Mutational analysis of a minibinder against a Sphingobacteriaceae integrase-like protein

The target was an integrase-like protein from Sphingobacteriaceae, of which the sequence used may represent a single domain. The site comprised a largely polar loop and the helix that follows it.

Target sequence: MRTNINLLFYLKKRSTYKNGPVAIYLRFTVDGQRAEASTGKTCDPSRWNTQADRAIGTKEDARTLNSYLDTLQAKAQEIHRWMTANDEMVTAESLKNRFIYW

Starting binder, a helical design of 86 residues: SPEEDRLDRRFIRIDRRINRTLDRVKREGPSPRLDRALISLLRRALRVLARAVDAPQIASFAARQRRALSAYYTPEQIDRIFRLAQ

Modelled complex:
């Protein structure tokens, strides 16, 4: 039985934000419920494309960050496939817990 | 290098225009005019990337753009857009 998931990278700004790099989070959405995990990376909002949910640019910093985010997305998708194949209940929280401790 | 910096700035300008054009698609829906704009911008972006980065990173850019387009376009339409952006 397959449950649909949605994955989104976003900048988690605090209400006190003024300028500078912002932490990037991965949001798991399953059946309208959300969970999130830190990626351990930051990006300046002026260098972030919210529609693509990736950093802008062609230089090493953007390329390296985007490759890392691609790896995290692939990890989450692999975990989702594994949970489905093993008949584990897929919720935003369970997917997040497997992602963190994978 | 100065060339890397020029290519990066050029790519960023094109990428921002792609994003603005997609915002228009979101507000107005797809149209032939917006499709032609996306095709032209993607073609220019891909040409800059061919000079600036290697093949895996070009493929990653293309995959991300296909995902962004999937909010508004069918897979067949996306394939056509990329074919025409060659």
């Amino acid at each position: 039985m397959r449950t649909n998931i949605n994955l989104l990278f976003y900048l988690k700004k605090r209400s006190t934000y003024k300028n500078g790099p912002v932490a990037i989070y991965l949001r798991f959405t399953v059946d309208g419920q959300r969970a999130e995990a830190s990626t351990g990376k930051t990006c300046d909002p002026s260098r972030w494309n919210t529609q693509a949910d990736r950093a802008i640019g062609t230089k090493e910093d953007a390329r390296t960050l985007n490759s890392y985010l691609d790896t995290l997305q692939a990890k989450a998708q692999e975990i989702h496939r594994w949970m489905t194949a093993n008949d584990e209940m897929v919720t935003a929280e369970s997917l997040k817990n497997r992602f963190i401790y994978w | 290098s100065p060339e890397e910096d020029r290519l990066d700035r050029r790519f960023i300008r094109i990428d921002r225009r792609i994003n603005r054009t997609l915002d228009r698609v979101k507000r107005e829906g797809p149209s032939p005019r917006l499709d032609r704009a996306l095709i032209s911008l993607l073609r220019r972006a891909l040409r800059v990337l061919a000079r600036a980065v290697d093949a895996p990173q070009i493929a990653s850019f293309a995959a991300r753009q296909r995902r962004a387009l999937s909010a508004y376009y069918t897979p067949e339409q996306i394939d056509r857009i990329f074919r025409l952006a060659q």

In the starting complex, binder helix 1 lay along the target loop between Ser46 and Lys59. The end of helix 2 met target Thr58, and helix 3 faced target Asp53, Arg54, Arg63 and Asp70. Each variant was generated by a script from the best design so far and compared with it. All structures and effects described here were predicted by modelling, and none was tested by experiment.

1. Alanine in place of Asp8, in binder helix 1, was predicted to be tolerated. The aspartate had formed a salt bridge with target Arg47, hydrogen-bonded to the side chain and backbone of Thr58, and rested against Lys59. With alanine the binder adopted a different pose, in which residue 8 made a backbone hydrogen bond with target Tyr101. The result therefore did not show that the aspartate was dispensable in the original arrangement. The starting design was retained.

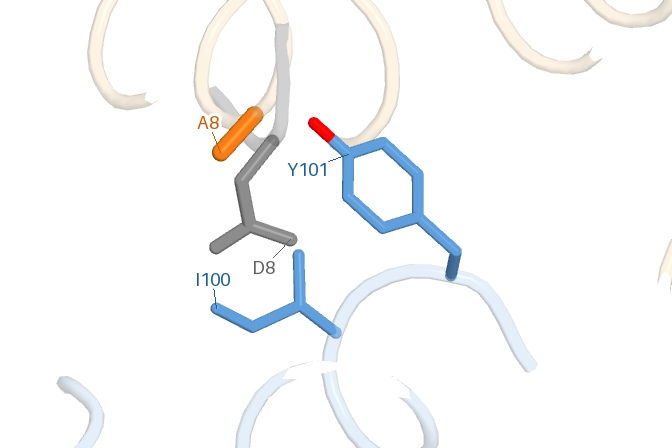
Alanine (new side chain, orange) in place of binder Asp8 (old side chain, gray) in superposed designs, with target Ile100 and Tyr101 (blue). Throughout, dashed lines are the polar contacts of just the one model drawn; the text counts only contacts that most of the models share.

2. With arginine in place of Ala68, in binder helix 3, the modelled interface improved greatly. Alanine had only grazed target Gln51, whereas arginine hydrogen-bonded to it and lay against both Gln51 and Ala52. Binder Ser60 also gained a hydrogen bond to target Asp70, although Asp8 lost its salt bridge to target Arg47. In this setting, a long polar side chain probably helped by reaching the exposed loop. The variant became the best design so far.

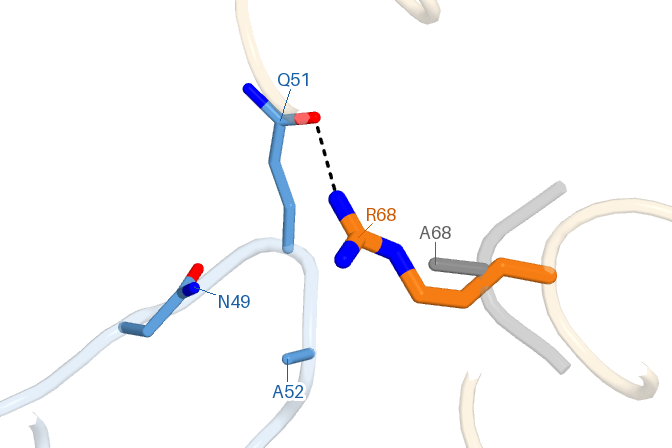
Arginine in place of binder Ala68, with target Asn49, Gln51 and Ala52.

3. Arginine in place of Glu4, near the start of binder helix 1, was predicted to impair binding severely. The glutamate had been at the edge of contact with target Lys59. The variant sat differently on the target, with its arginine just brushing Asn97 and Tyr101. Reversing the charge near Lys59 may have disfavored the original pose, and the mutation was discarded.

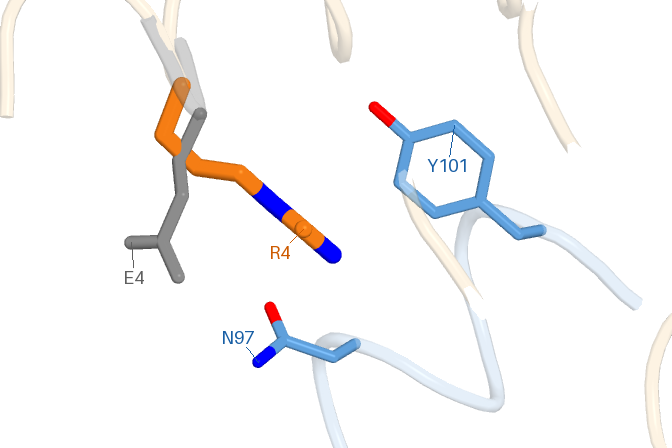
Arginine in place of binder Glu4 in superposed designs, with target Asn97 and Tyr101.

4. Tyrosine in place of binder Arg68 lowered the predicted affinity. The ring still lay against target Gln51, but the hydrogen bond to that residue and the contact with Ala52 were lost. In this background, aromatic packing apparently could not substitute for the more flexible hydrogen-bond donor. Arg68 was kept.

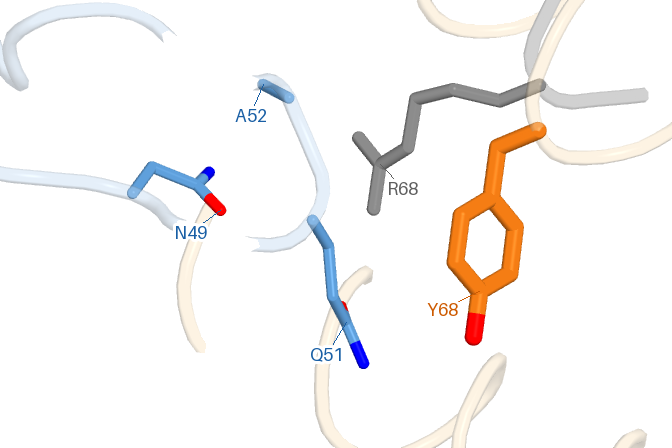
Tyrosine in place of binder Arg68, with target Asn49, Gln51 and Ala52.

5. Lysine in place of both Leu49 (binder helix 2) and Arg64 (helix 3) was predicted to be highly damaging. Leu49 had scarcely reached target Thr58, and Arg64 had been close to the similarly charged target Arg54. The variant could not be placed reliably on the target, so its contacts offered no explanation. A charge at position 49 might have disturbed the binder's own hydrophobic packing, but the effects of the two mutations could not be separated. Neither was carried forward.

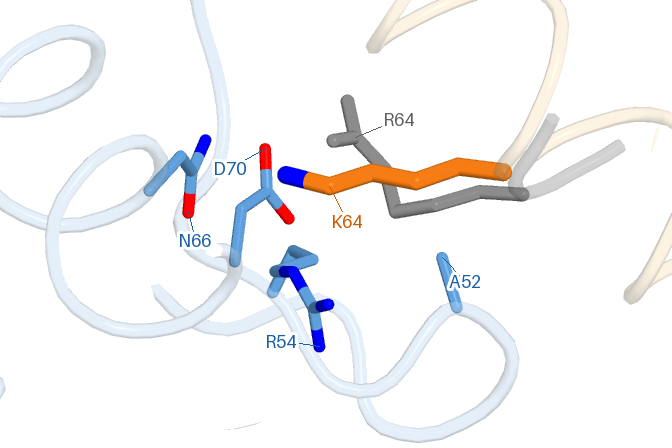
Lysine in place of binder Arg64 in superposed designs, with target Ala52, Arg54, Asn66 and Asp70.

6. With tyrosine in place of Gln57, in binder helix 3, computed binding went up sharply. Glutamine had rested against target Arg63; tyrosine kept that contact and added both packing and a hydrogen bond with Asn66. A broad ring bearing a hydroxyl plausibly suited this polar face of the target helix. The gain came despite the loss of the binder's Ser60 hydrogen bond to Asp70, Val53 packing against Thr58 and Arg68 packing against Gln51. This variant, carrying Tyr57 and Arg68, became the best design so far.

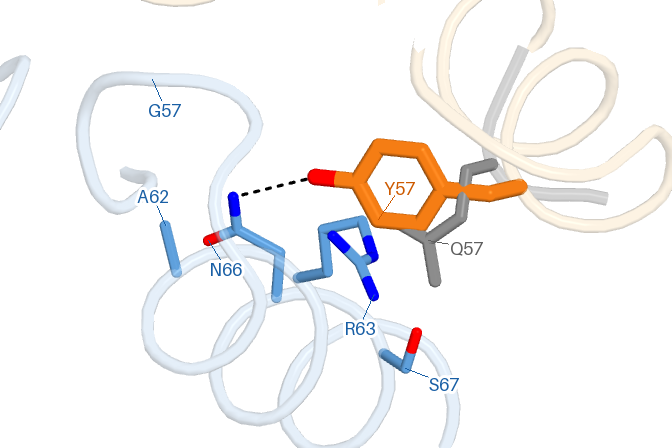
Tyrosine in place of binder Gln57, with target Gly57, Ala62, Arg63, Asn66 and Ser67.

7. Tryptophan in place of Arg64, in binder helix 3, left the predicted affinity essentially unchanged. The arginine had formed a salt bridge with target Asp70 while lying against the positively charged Arg54. Tryptophan covered target Arg54, Asn66 and Asp70 and hydrogen-bonded to Asp70, and binder Arg68 regained its packing against Gln51. Broader contact and relief of charge repulsion may have roughly offset the lost salt bridge. The best design so far stayed as it was.

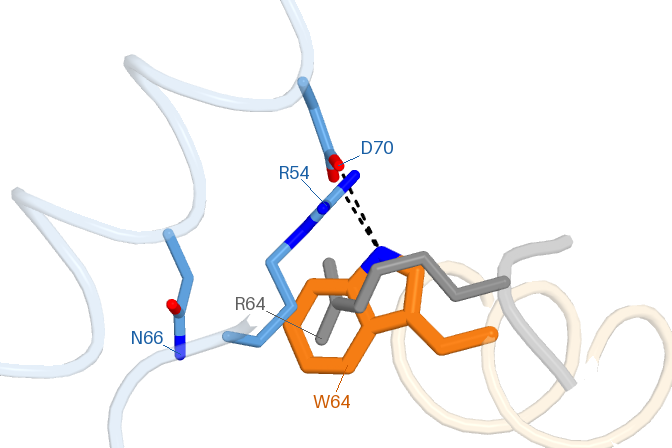
Tryptophan in place of binder Arg64, with target Arg54, Asn66 and Asp70.

8. With alanine in place of binder Arg68, a return to the starting residue, the modelled interface deteriorated markedly. Alanine touched target Gln51 but could neither hydrogen-bond to it nor reach Ala52. Along helix 3, Tyr57 lost its packing against target Asn66, and Arg64 lost its salt bridge to Asp70. Helix 1 gained contacts with target Ser46, Arg47 and Ile56, which apparently did not compensate for the looser helix 3. The reversion was not adopted.

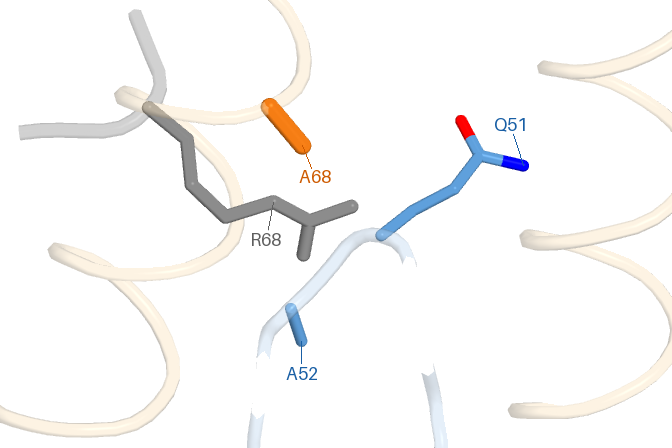
Alanine in place of binder Arg68, with target Gln51 and Ala52.

9. Histidine in place of Arg67, in binder helix 3, was predicted to be tolerated. Arginine had hydrogen-bonded to target Gln73 but also sat near the positive charge of Arg54. Histidine made no persistent contact with the target, while binder Arg68 recovered its packing against Gln51. The removal of a favorable and an unfavorable interaction may have cancelled out. Arg67 was retained.

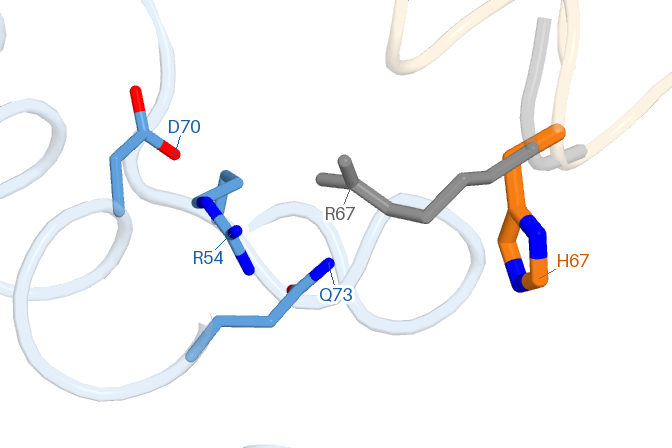
Histidine in place of binder Arg67, with target Arg54, Asp70 and Gln73.

10. Tryptophan in place of binder Arg64, together with alanine in place of Arg68, was predicted to be advantageous. Trp64 exchanged the salt bridge with target Asp70 for a hydrogen bond and spread across Arg54, Asn66 and Asp70. Ala68 touched target Gln51, giving up arginine's hydrogen bond there and its contact with Ala52. Helix 1 gained contacts with target Ser46, Arg47 and Ile56, but lost packing against Gly57 and a hydrogen bond to Asn49. Singly, these mutations had been neutral (variant 7) and strongly damaging (variant 8), so the benefit belonged to the pair. Tryptophan may have held helix 3 against Asp70 without the support from Arg68 that Arg64 seemed to need. The variant, with Tyr57, Trp64 and Ala68, became the best design so far.

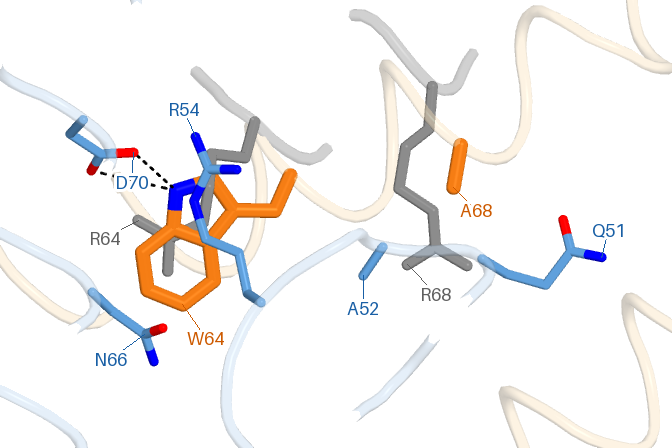
Tryptophan in place of binder Arg64 and alanine in place of Arg68, with target Gln51, Ala52, Arg54, Asn66 and Asp70.

11. Phenylalanine in place of Ile12, in binder helix 1, made little difference to computed binding. Both side chains lay against target Arg47 and Ile56, so the larger ring found no new partner, and binder Arg16 lost its hydrogen bond to the Ser46 backbone. Either hydrophobic residue seemed adequate for this patch, and Ile12 was kept.

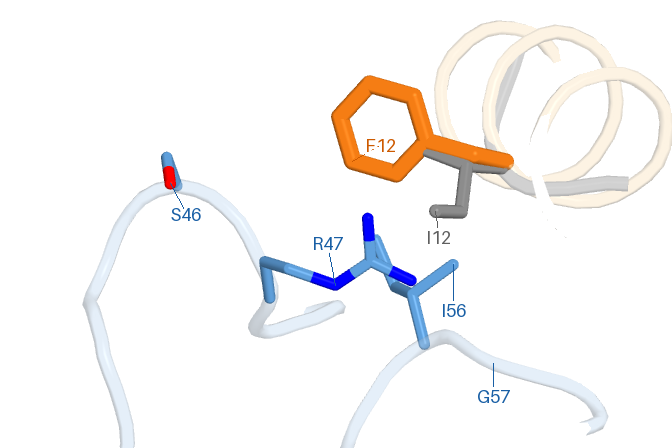
Phenylalanine in place of binder Ile12, with target Ser46, Arg47, Ile56 and Gly57.

12. With histidine in place of Lys26, late in binder helix 1, the modelled interface neither improved nor deteriorated. Each residue made only glancing contact with target Gln51, suggesting that the position was too peripheral to contribute much. The mutation was not carried forward.

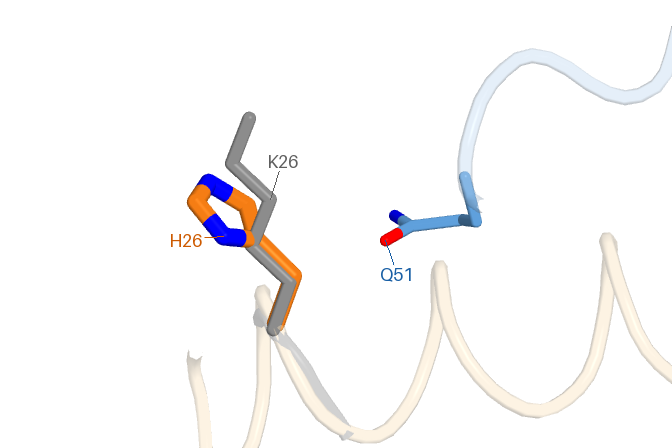
Histidine in place of binder Lys26, with target Gln51.

13. Histidine in place of Asn19 (binder helix 1), combined with glutamate in place of Tyr57 (helix 3), was predicted to impair binding. His19 still hydrogen-bonded with target Thr50 and Gln51 but no longer lay against Asn49. Glu57 added a salt bridge to the existing contact with target Arg63 and lacked tyrosine's hydrogen bond to Asn66. Elsewhere in the binder, Ser60 gained a hydrogen bond to Asp70, while Ile12 lost contact with Arg47 and Tyr72 with Gln51. The losses presumably outweighed the gains, although neither mutation could be blamed individually. Both were discarded.

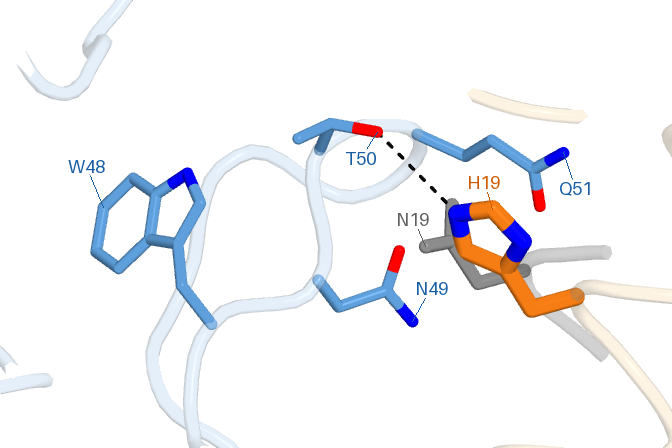
Histidine in place of binder Asn19, with target Trp48, Asn49, Thr50 and Gln51.

14. Asparagine in place of Asp5, in binder helix 1, gave about the same predicted affinity. A hydrogen bond to target Lys59 replaced the salt bridge, which suggested that a neutral polar partner was sufficient here. Asp5 remained in the design.

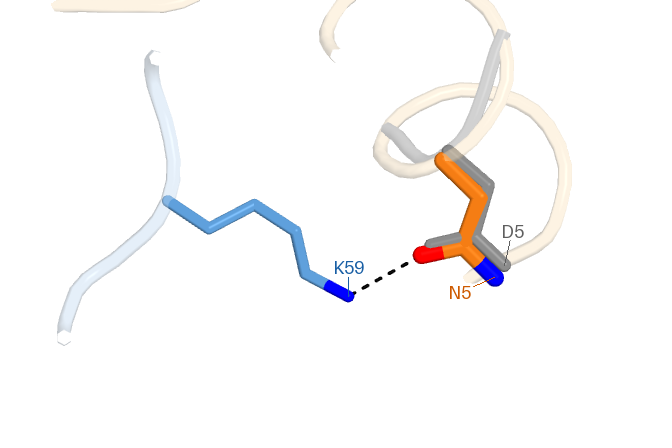
Asparagine in place of binder Asp5, with target Lys59.

15. With arginine in place of Leu49 (binder helix 2) and alanine in place of Trp64 (helix 3), computed binding went down steeply. No dependable arrangement of the complex emerged. Alanine was too small to reproduce tryptophan's coverage of target Arg54, Asn66 and Asp70, and Leu49, though only marginally in contact with Thr58, may have supported the binder's fold. As in variant 5, either mutation or both could have been responsible, and neither was kept.

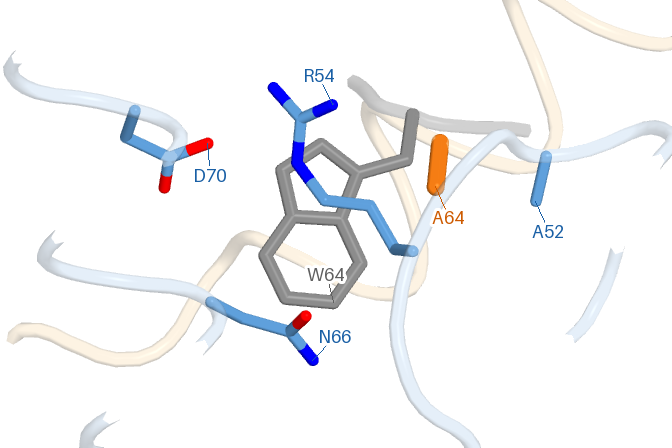
Alanine in place of binder Trp64, with target Ala52, Arg54, Asn66 and Asp70.

16. Tyrosine in place of Asp8, in binder helix 1, was predicted to be very damaging. The aspartate had paired with target Arg47, hydrogen-bonded to Thr58 and rested against Lys59, whereas the variant had no well-defined position on the target. Because alanine had been tolerated, albeit in an earlier design and another pose, loss of charge alone seemed an incomplete explanation. The bulky ring may also have fitted poorly against the loop. Asp8 was retained.

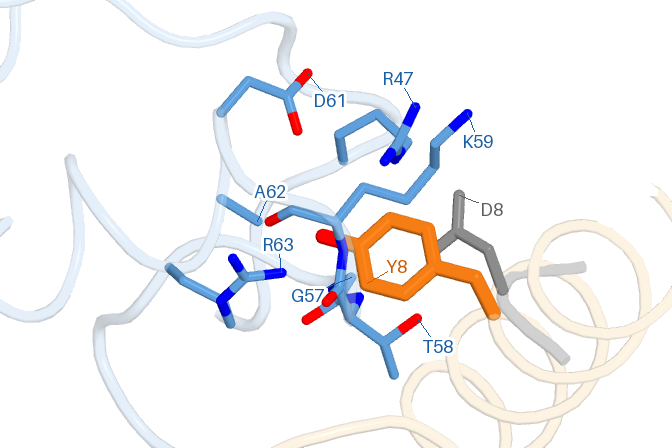
Tyrosine in place of binder Asp8 in superposed designs, with target residues including Arg47, Gly57, Thr58 and Lys59.

17. With phenylalanine in place of binder Trp64, the predicted affinity was much lower. The smaller ring lay against target Ala52 and Arg54, losing the packing against Asn66 and Asp70 and the hydrogen bond to Asp70. Binder Asn19 rearranged its contacts along target Asn49 to Gln51, and binder Tyr57 gained a hydrogen bond to the backbone of target Gly57. Aromatic character alone thus appeared insufficient, and the reach and NH donor of the indole probably mattered. The mutation was discarded.

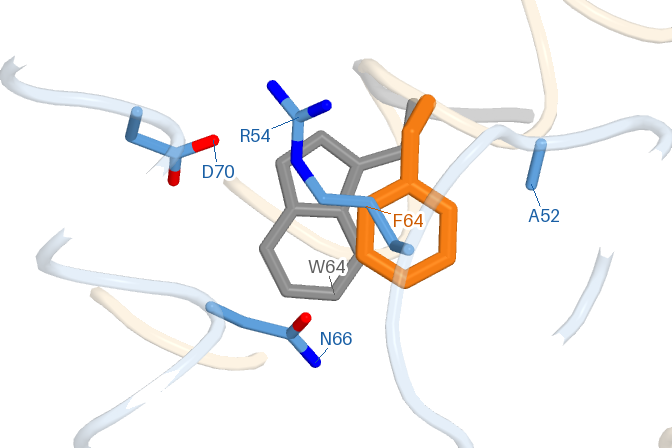
Phenylalanine in place of binder Trp64, with target Ala52, Arg54, Asn66 and Asp70.

Variant 10 was the best design overall, with a confidently modelled interface and much higher predicted affinity than the starting binder. Because position 68 had returned to alanine, it differed from the start only by tyrosine in place of Gln57 and tryptophan in place of Arg64.

Final binder sequence: SPEEDRLDRRFIRIDRRINRTLDRVKREGPSPRLDRALISLLRRALRVLARAVDAPYIASFAAWQRRALSAYYTPEQIDRIFRLAQ

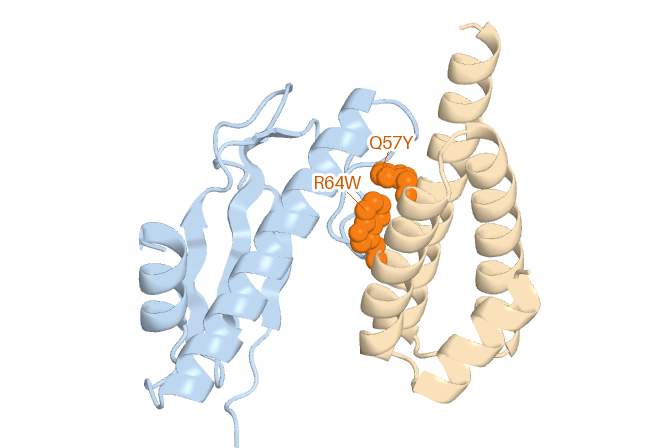
The whole final complex, with the target in pale blue, the binder in pale orange and the side chains that differ from the start as orange spheres.

Against the target helix, the predictions favored large aromatic side chains able to hydrogen-bond: binder Tyr57 at Arg63 and Asn66, and binder Trp64 spanning from loop residue Arg54 to Asn66 and Asp70. The preference at binder position 68 depended on position 64, with arginine favored alongside Arg64 and alanine alongside Trp64. Along the target loop, the favored design placed a small acidic residue, Asp8, at Arg47 and Thr58, and hydrophobic Phe11 and Ile12 around Ile56. Polar Asp15, Asn19, Asp23 and Tyr72 met target Asn49 to Gln51, although none of these four was varied alone. Binder positions 5, 12, 26 and 67 accepted the substitutions tried, without gain. The predictions argued against arginine at position 4, a bulky ring at position 8 and phenylalanine at position 64. On the weaker evidence of paired mutations, they also disfavored a positive charge at position 49 together with lysine or alanine at 64, and histidine at 19 together with glutamate at 57.